Fitting an antibody to a helix and tail of a YbjN domain protein

How can a binder hold a surface where greasy side chains lie among charged ones? Covering nonpolar groups is favorable, but every polar group taken out of water needs a new partner. Our site, on a YbjN domain-containing protein from Thermaceae, poses this problem across a helix, the C-terminal tail that follows it and a small neighboring patch.

The target sequence is: MYTDASPLTADELRVVLDQLHYQVERLEEDRFSIVYTTGLKASLVTYGEPSKLRSLQLRAGFTGFNRIELRHINTWNRRYRFSKAYLDGDNDPVLEFDLWLEGASPELIMTFVREFEDSCNLFFSYIRMIDAELVE

The binder is an antibody Fv, which starts as: VH: EVQLVESGGGLVQPGGSLKLSCAASGFTFRYYLMNWVRQAPGKGLEWVARIQNPSGIYMTYYADSVKDRFTISRDDSKNTAYLQMNNLKTEDTAVYYCARLNLPSNYALDYWGQGTLVTVSS VL: QTVVTQEPSLTVSPGGTVTLTCGSSTGAVTTGNYANWVQQKPGQAPRGLIGSTSSRLSGTPARFSGSLLGGKAALTLSGVQPEDEAEYYCLLSDKVHDVFGGGTKLTVL

Computed backbone of the complex, before any changes:
Amino acid sequence: MYTDASPLTADELRVVLDQLHYQVERLEEDRFSIVYTTGLKASLVTYGEPSKLRSLQLRAGFTGFNRIELRHINTWNRRYRFSKAYLDGDNDPVLEFDLWLEGASPELIMTFVREFEDSCNLFFSYIRMIDAELVE
Amino acid sequence: EVQLVESGGGLVQPGGSLKLSCAASGFTFRYYLMNWVRQAPGKGLEWVARIQNPSGIYMTYYADSVKDRFTISRDDSKNTAYLQMNNLKTEDTAVYYCARLNLPSNYALDYWGQGTLVTVSS
Amino acid sequence: QTVVTQEPSLTVSPGGTVTLTCGSSTGAVTTGNYANWVQQKPGQAPRGLIGSTSSRLSGTPARFSGSLLGGKAALTLSGVQPEDEAEYYCLLSDKVHDVFGGGTKLTVL
């Protein structure tokens, strides 16, 4: 019986995040800031009641890139699993990860956060190469 | 600590082949672009080849002087870059360096190996 | 195709100031060429000093500064030390190719 016996709370999420040794700050009831080892900042948003979280979203925005087009974003999304990339209203690249919490272990949540750092580092390398005209 | 160690150099006759290796440690290899740069005896540096990381779909670029004879490759599971050199010519005689391109920070060839000597002579 | 040009040699007294330049045959050097400066002392492997025109790499002394000057990349050494005697290479990116200059031999006398 892996059930409703242990719904994840926002306070319990914070305890899990602290095990990763990133700098974590809770900014709002439903939002955390994570600073990765490279200095990259990510936003983690919780969905559902604070006493019974339903899902998580990690998001990172990348500013200062003038040559990123929708075709580059499409290429990324076709080649890499798990993430969603897009251009926001200011044409800034954004990378997101989502996780359903039903049945999730603390280890899965930690993997989710670590894998996002990895994806962000690869994505940053990609958009840097486009901006420097090292790829088309 | 970032380290790059080249190997595979040696003496070879014109028309011969060699494969160079560059073993990397101290950093997450798959985040970086890798380059080969050579220096003929008594001469300056000459860029030879670059290979992109997975984000750049491993695209490769070559100096005109080596295009179609040299092939750069990488194995990210082994943290190693390679340079396959075919149809070698005497003008390919040089010390071959591998160098890391630090694109995430400042687009710089920031760390270099100590080099491996390739001598192409009859 | 692209030729990157540097002074073949320069001489400076200890404590002096010297500027090395790096020009491109295709036109003015801009920040979009991502100028790199690489130092090589006799018998040693090259070492990166500056990337992206002006960004000092880890371990690069503050007396080294990079800039754009008169349509060229420039490396300025202020307060030159005897250990700065070396060959200095400029690298410019040409979208597809990276191209080194011929190098400047800096003599400190």

All structures and binding outcomes here are computed predictions, and none has been measured. Binder residues are marked HC for heavy chain or LC for light chain and numbered sequentially along each chain; unmarked residues are the target's. Each step mutates the baseline, the best design so far, and is compared with it.

Step 1 is HC Y31F. This tyrosine, in the first heavy-chain binding loop, hydrogen bonds to Asp118 and rests against Asp118, Asn121 and Leu122. The variant comes out far behind in the prediction, with no reliable placement on the target. Phenylalanine lacks only the hydroxyl, which suggests that the bond to Asp118 matters.

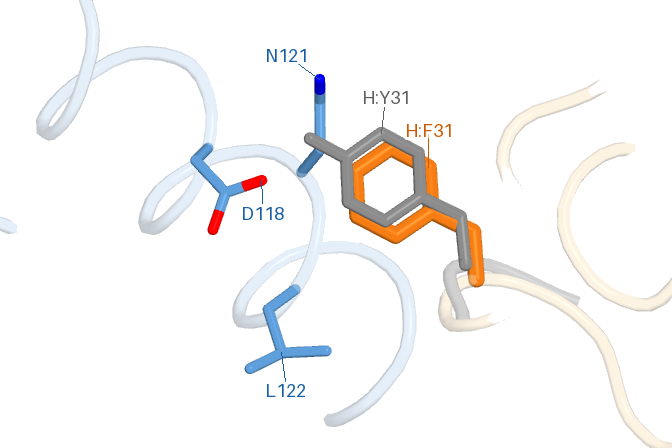
HC Y31F with target Asp118, Asn121 and Leu122, showing the old side chain in gray, the new one in orange and target residues in blue. In every panel, a dashed line is a polar contact in that particular model; a bond that most other predictions lack is treated as absent in the text.

Step 2, HC G56L, replaces a glycine in the second loop that just grazes Met129 and Val135. The prediction puts it far behind. No trustworthy complex emerges, so contacts cannot tell us why. Leucine may lack room, or the loop may need a backbone shape that glycine adopts more easily.

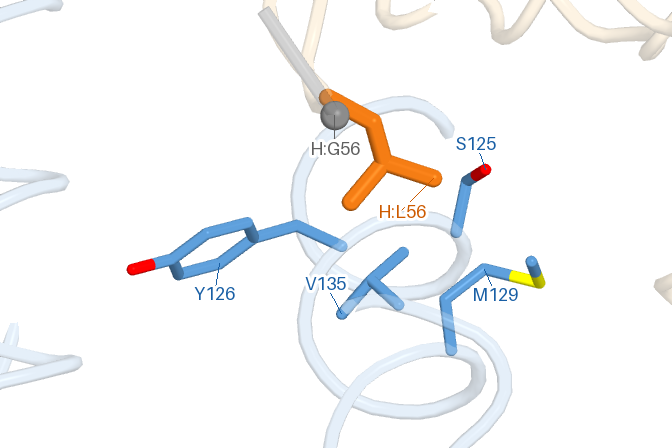
HC G56L with target Ser125, Tyr126, Met129 and Val135.

Step 3 makes HC P104L in the third loop, where proline leans on Phe124. It comes out far ahead in the prediction and becomes the baseline. The leucine lies against Asn121 and Ser125. Elsewhere, HC Ser55 trades packing for a hydrogen bond at Ser125, and LC Val96 reaches Glu136. A longer side chain and a freer backbone probably let the loop settle along the helix.

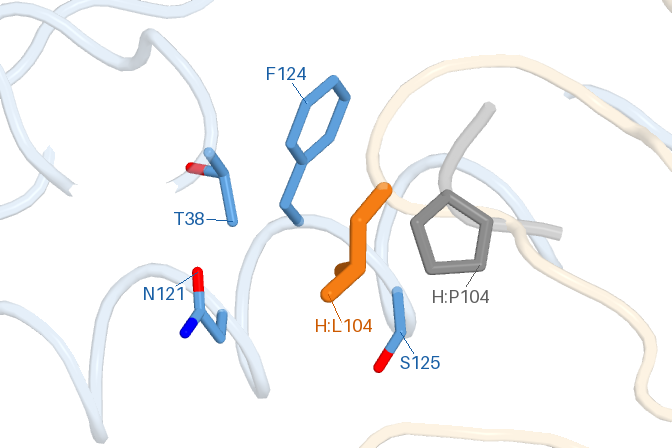
HC P104L with target Asn121, Phe124 and Ser125.

Step 4 pairs LC K95Y with LC V96W. The lysine forms a salt bridge with Glu133, while the valine contacts Leu134, Val135 and Glu136. In the prediction the pair falls far behind, and its position on the target is uncertain. Losing the charge pair or crowding the tail with large rings could each be responsible.

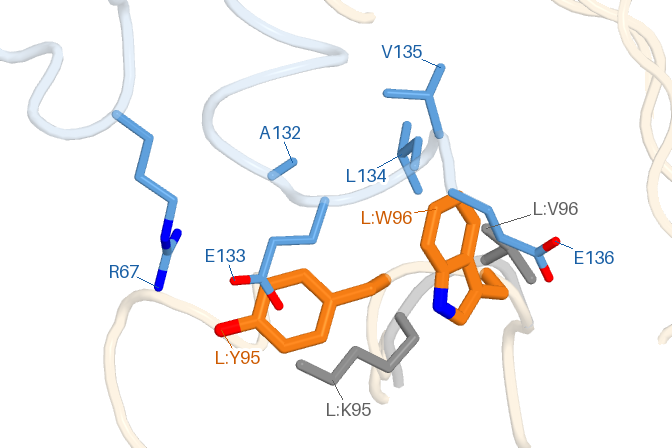
LC K95Y and LC V96W, laid onto the earlier design's pose, with target Glu133, Leu134, Val135 and Glu136.

Step 5 combines HC S55A and HC I57E. The serine hydrogen bonds to Ser125 and the Leu122 backbone and touches Tyr126; the isoleucine rests on Arg79. This variant comes out ahead in the prediction, and both mutations are kept. Alanine still touches Tyr126, and its backbone bonds to Arg79. Glutamate preserves the packing against Arg79 and adds a salt bridge. Charge pairing may outweigh the serine's lost bonds, though neither mutation can claim the gain alone.

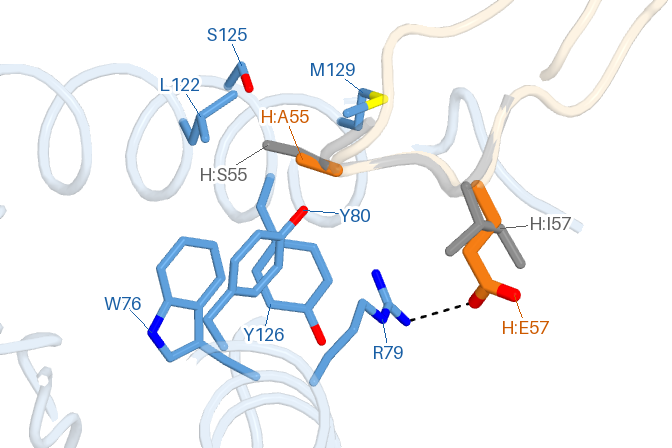
HC S55A and HC I57E with target Arg79, Tyr80, Leu122, Ser125 and Tyr126.

Step 6 brings HC N106G, LC S93F and LC D98L. The serine brushes Leu134, and the other two have no lasting target contact. The prediction places the trio ahead, so all three enter the baseline. Phenylalanine now packs against Leu134, with the new leucine lightly touching it and the glycine skimming Arg128. HC Arg50 also contacts Leu134 and bonds to its backbone, while HC Tyr107 leaves it. The HC Leu104 backbone gains a bond to Arg128. Better enclosure of the nonpolar Leu134 is a plausible reason for the shared gain.

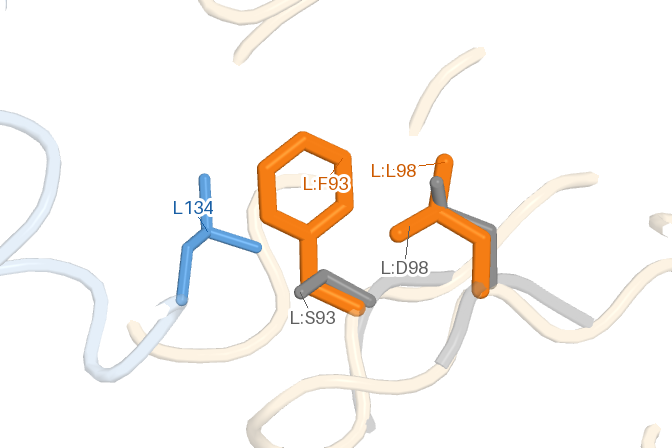
LC S93F and LC D98L with target Leu134.

Step 7 tries HC Q52L, HC Y107N and LC F93L. The glutamine touches Met129 and bonds to the Leu134 backbone, the tyrosine bonds to Arg128 and covers it and Ala132, and the phenylalanine meets Leu134. The result is behind in the prediction. Each replacement keeps some packing, but both hydrogen bonds vanish, and HC Arg50 lets go of Leu134. Nonpolar contact alone seems a poor substitute for these polar partners.

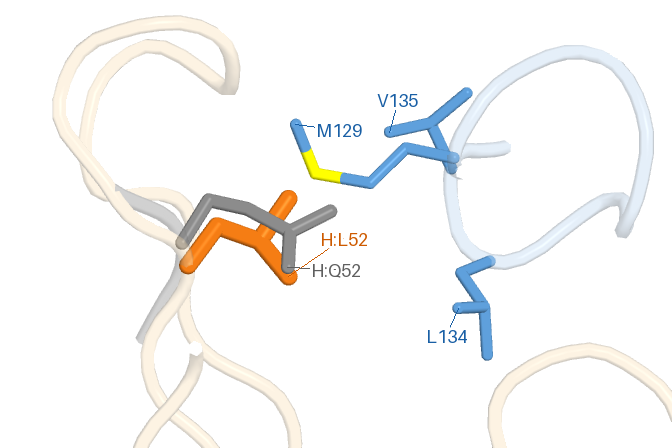
HC Q52L with target Met129, Leu134 and Val135.

Step 8 joins HC Q52N to HC L103F. Both original residues contact Met129 and Leu134, and the leucine's backbone bonds to Arg128. The variant lands far behind in the prediction. Yet asparagine keeps the glutamine's contacts, and phenylalanine lies on Ser125, Arg128 and Met129, though no longer on Leu134. HC Leu104 loses Asn121, and LC Val96 loses Val135. These modest shifts do not explain so large a drop.

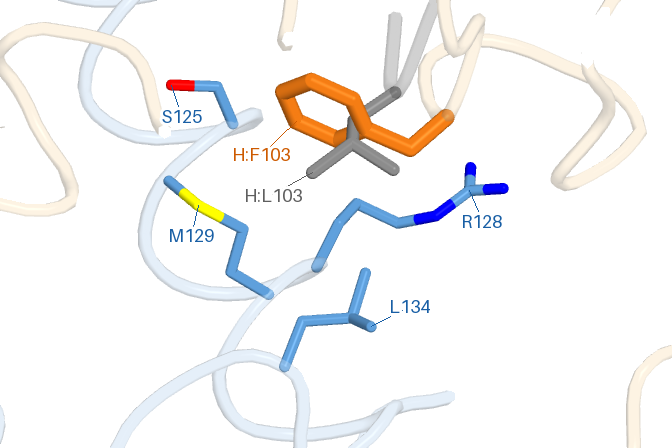
HC L103F with target Ser125, Arg128, Met129 and Leu134.

Step 9 makes HC L33Y and HC L103V, changing two leucines that both press on Met129. It comes out far behind in the prediction. The tyrosine bonds to the Ser125 backbone and the valine touches Ser125, but neither packs against Met129. HC Gln52 loses that methionine too, and HC Arg50 stops packing against Leu134. Uncovering Met129 is a likely cost.

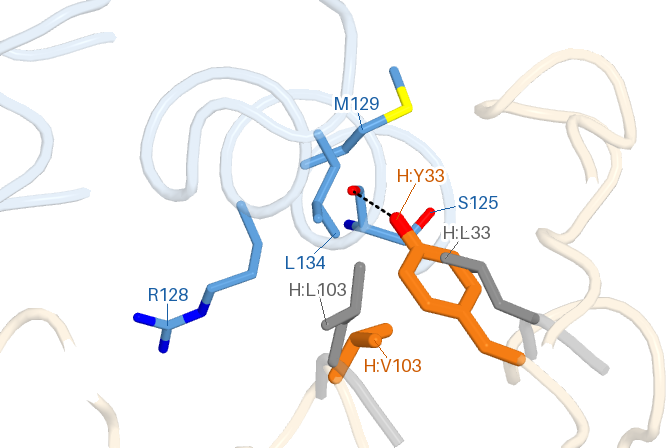
HC L103V and HC L33Y with target Ser125, Arg128, Met129 and Leu134.

Step 10 introduces HC Y31N, HC L33F and HC E57L. In the baseline, the tyrosine bonds to Asp118 and lies along the helix, the leucine touches Met129, and the glutamate pairs with Arg79. The prediction leaves this combination behind. Asparagine makes only glancing contact, the new leucine touches Arg79 without a salt bridge, and phenylalanine holds Met129 while HC Gln52 loses it. Several small losses probably add up.

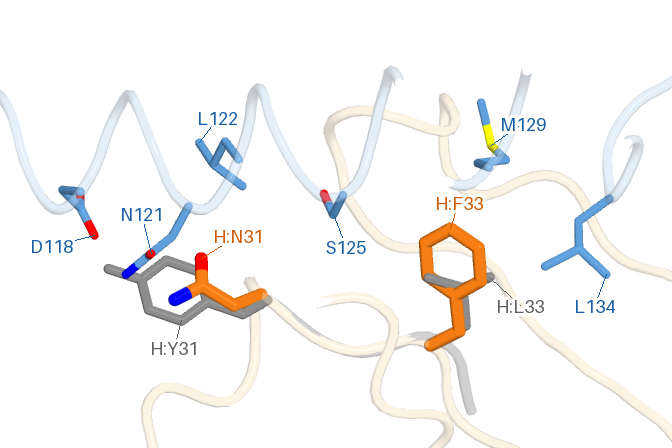
HC Y31N and HC L33F with target Asp118, Asn121, Leu122 and Met129.

Step 11 is HC Q52F with HC A55V. The glutamine spans Met129 and the Leu134 backbone; the alanine touches Tyr126 and bonds through its backbone to Arg79 and Tyr80. Together they come out behind in the prediction. Phenylalanine spreads over Met129, Leu134 and Val135, and valine over Tyr80, Leu122 and Tyr126, but both positions lose their hydrogen bonds. HC Leu33, HC Arg50 and HC Pro54 also give up contacts. The added bulk apparently does not repay what it displaces.

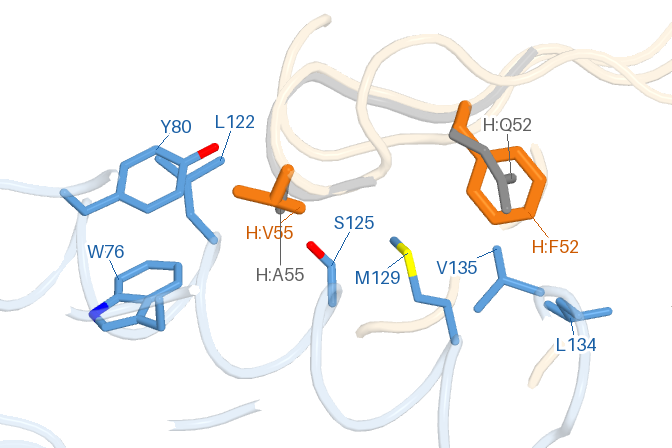
HC A55V and HC Q52F with target Tyr80, Leu122, Met129, Leu134 and Val135.

Step 12 changes that alanine beside Tyr126 on its own, with HC A55F. The mutation falls far behind in the prediction. The ring reaches Trp76, Tyr80, Leu122 and Tyr126, but the backbone bonds to Arg79 and Tyr80 are gone. As with valine, a larger side chain probably pushes the loop's backbone away from its partners.

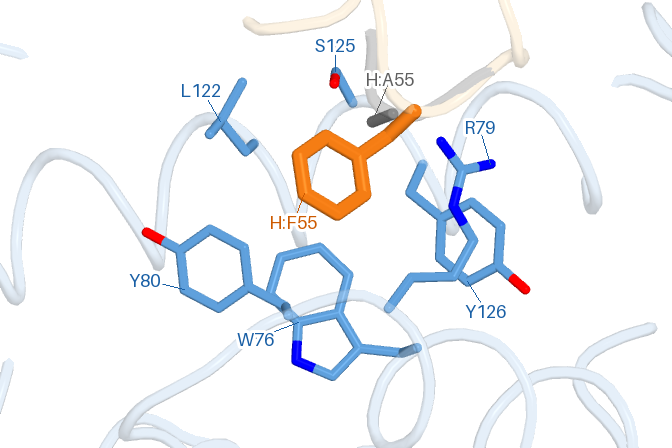
HC A55F with target Trp76, Arg79, Tyr80, Leu122 and Tyr126.

Step 13, HC Y31A with HC Y107M, replaces the tyrosines that bond to Asp118 and Arg128, respectively. The prediction puts it behind. Alanine scarcely reaches the helix, methionine lies against Arg128 without bonding, and HC Pro54 and HC Leu103 lose their backbone bonds. Tyrosine's ability to pack and bond at once is probably missed, although the contacts do not explain why HC Y31F suffers more in step 1.

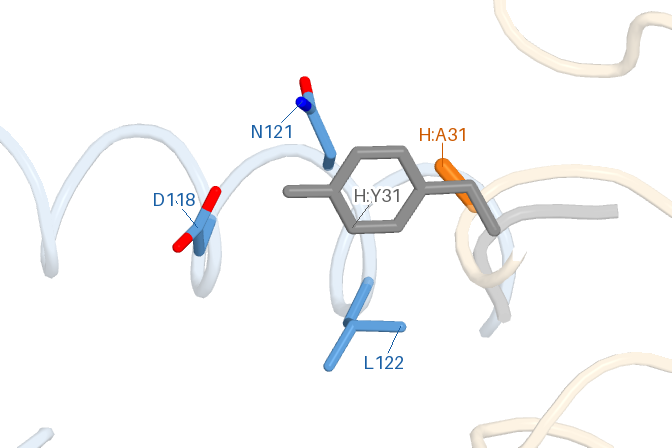
HC Y31A with target Asp118, Asn121 and Leu122.

Step 14 takes HC L103V alone. The leucine contacts Met129 and Leu134 and bonds through its backbone to Arg128. The variant comes out about level in the prediction, and the baseline stays. Valine keeps the bond and packs against Ser125 instead, while HC Tyr107 gains a bond to the Arg128 backbone, perhaps offsetting contacts lost by HC Arg50 and HC Leu104. This points to HC L33Y, alone or in combination with the valine, as the trouble in step 9.

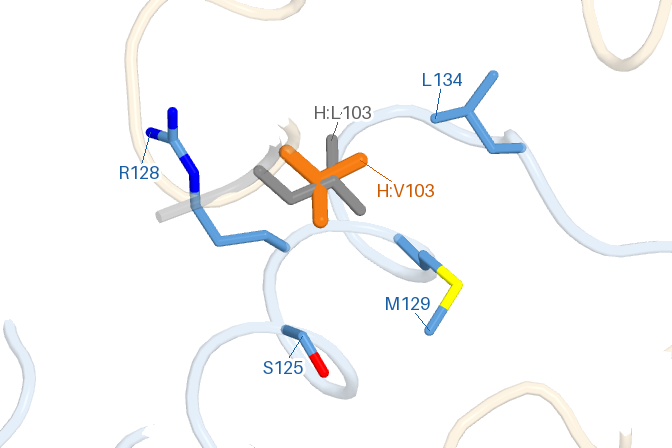
HC L103V with target Ser125, Arg128, Met129 and Leu134.

Step 15 combines HC Y31R, HC P54I and HC G56N. The tyrosine holds Asp118, the proline's backbone bonds to Arg79, and the glycine grazes Met129. This variant ends far behind in the prediction, without a dependable bound structure. The cause cannot be isolated, but steps 1 and 2 already suggest that the tyrosine and glycine are hard to replace.

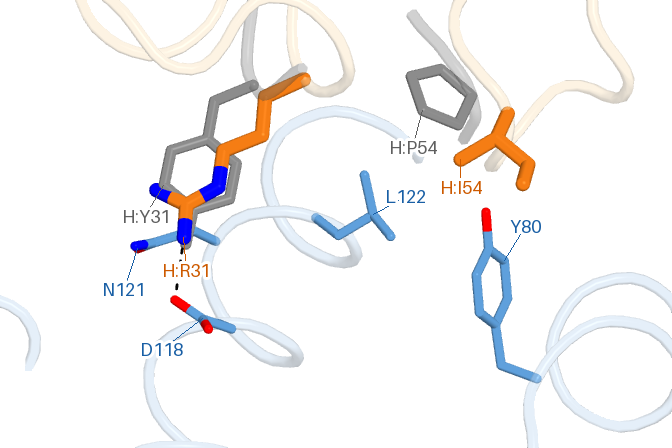
HC Y31R and HC P54I with target Tyr80, Asp118, Asn121 and Leu122.

Step 16, HC L103I, swaps the leucine on Met129 and Leu134 for its isomer. The prediction is roughly a tie, so leucine remains. Isoleucine touches Ser125, Arg128 and Met129 and keeps the backbone bond to Arg128. Again HC Tyr107 gains a bond while HC Leu104 loses contacts. The position seems to accept aliphatic side chains of several shapes.

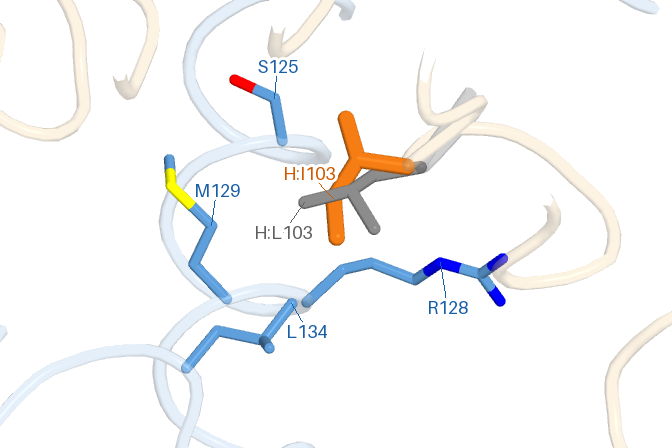
HC L103I with target Ser125, Arg128, Met129 and Leu134.

Step 17 is HC P54E, at the proline whose backbone bonds to Arg79. It comes out about even in the prediction and is not carried forward. Glutamate keeps that bond and adds one to Tyr80, but HC Glu57 loses its salt bridge to Arg79. The gain and loss may simply cancel.

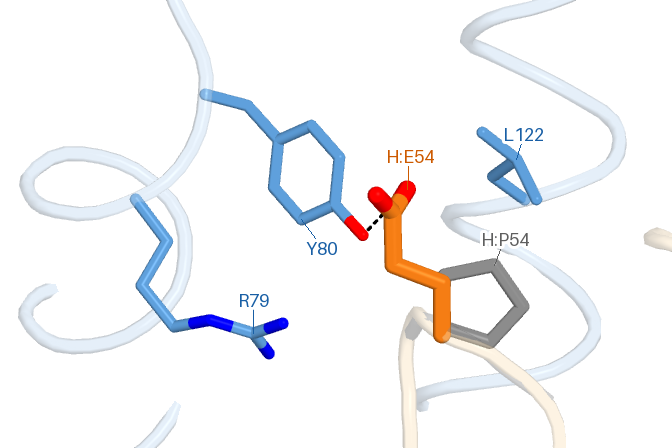
HC P54E with target Arg79, Tyr80 and Leu122.

The best design is therefore the baseline from step 6, which comes out far ahead of the start in the prediction and has a confidently modelled interface. It carries HC S55A, HC I57E, HC P104L, HC N106G, LC S93F and LC D98L.

Its sequence is: VH: EVQLVESGGGLVQPGGSLKLSCAASGFTFRYYLMNWVRQAPGKGLEWVARIQNPAGEYMTYYADSVKDRFTISRDDSKNTAYLQMNNLKTEDTAVYYCARLNLLSGYALDYWGQGTLVTVSS VL: QTVVTQEPSLTVSPGGTVTLTCGSSTGAVTTGNYANWVQQKPGQAPRGLIGSTSSRLSGTPARFSGSLLGGKAALTLSGVQPEDEAEYYCLLFDKVHLVFGGGTKLTVL

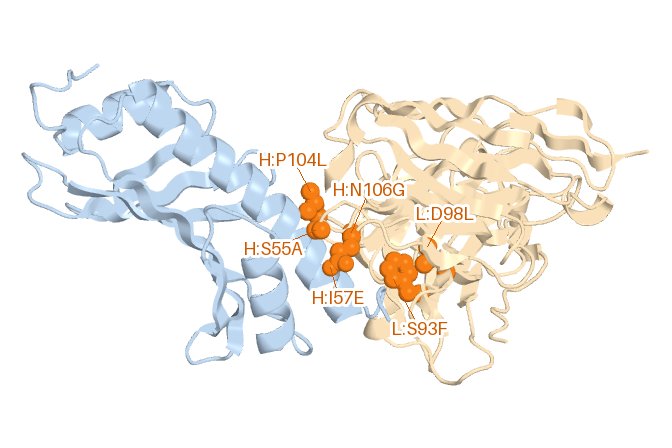
The whole final complex, with the target in pale blue, the binder in pale orange and side chains that differ from the start as orange spheres.

What does this target want from a binder? Along the helix, the predictions favor HC Tyr31, whose hydroxyl meets Asp118, and HC Leu104, the only mutation shown to help on its own. Around Met129 they favor HC Leu33 and an aliphatic residue at HC 103, where leucine, isoleucine and valine fare alike. Beside Arg79 and Tyr80 they favor a compact loop, with HC Ala55 and HC Gly56.

Other predicted preferences rest on grouped mutations and are less certain. Leu134 seems to want a nonpolar neighbor such as LC Phe93, with HC Gln52 and HC Arg50 bonding to its backbone and a modest LC Val96 along the tail. The charged residues get complementary partners: HC Glu57 for Arg79, HC Tyr107 for Arg128 and LC Lys95 for Glu133.

The predictions argue against bulk at HC 55 or HC 56, tyrosine at HC 33, and paired aromatics at LC 95 and LC 96. More broadly, they favor added nonpolar contact where it leaves the hydrogen bonds to Asp118, Arg79 and the Leu134 backbone in place.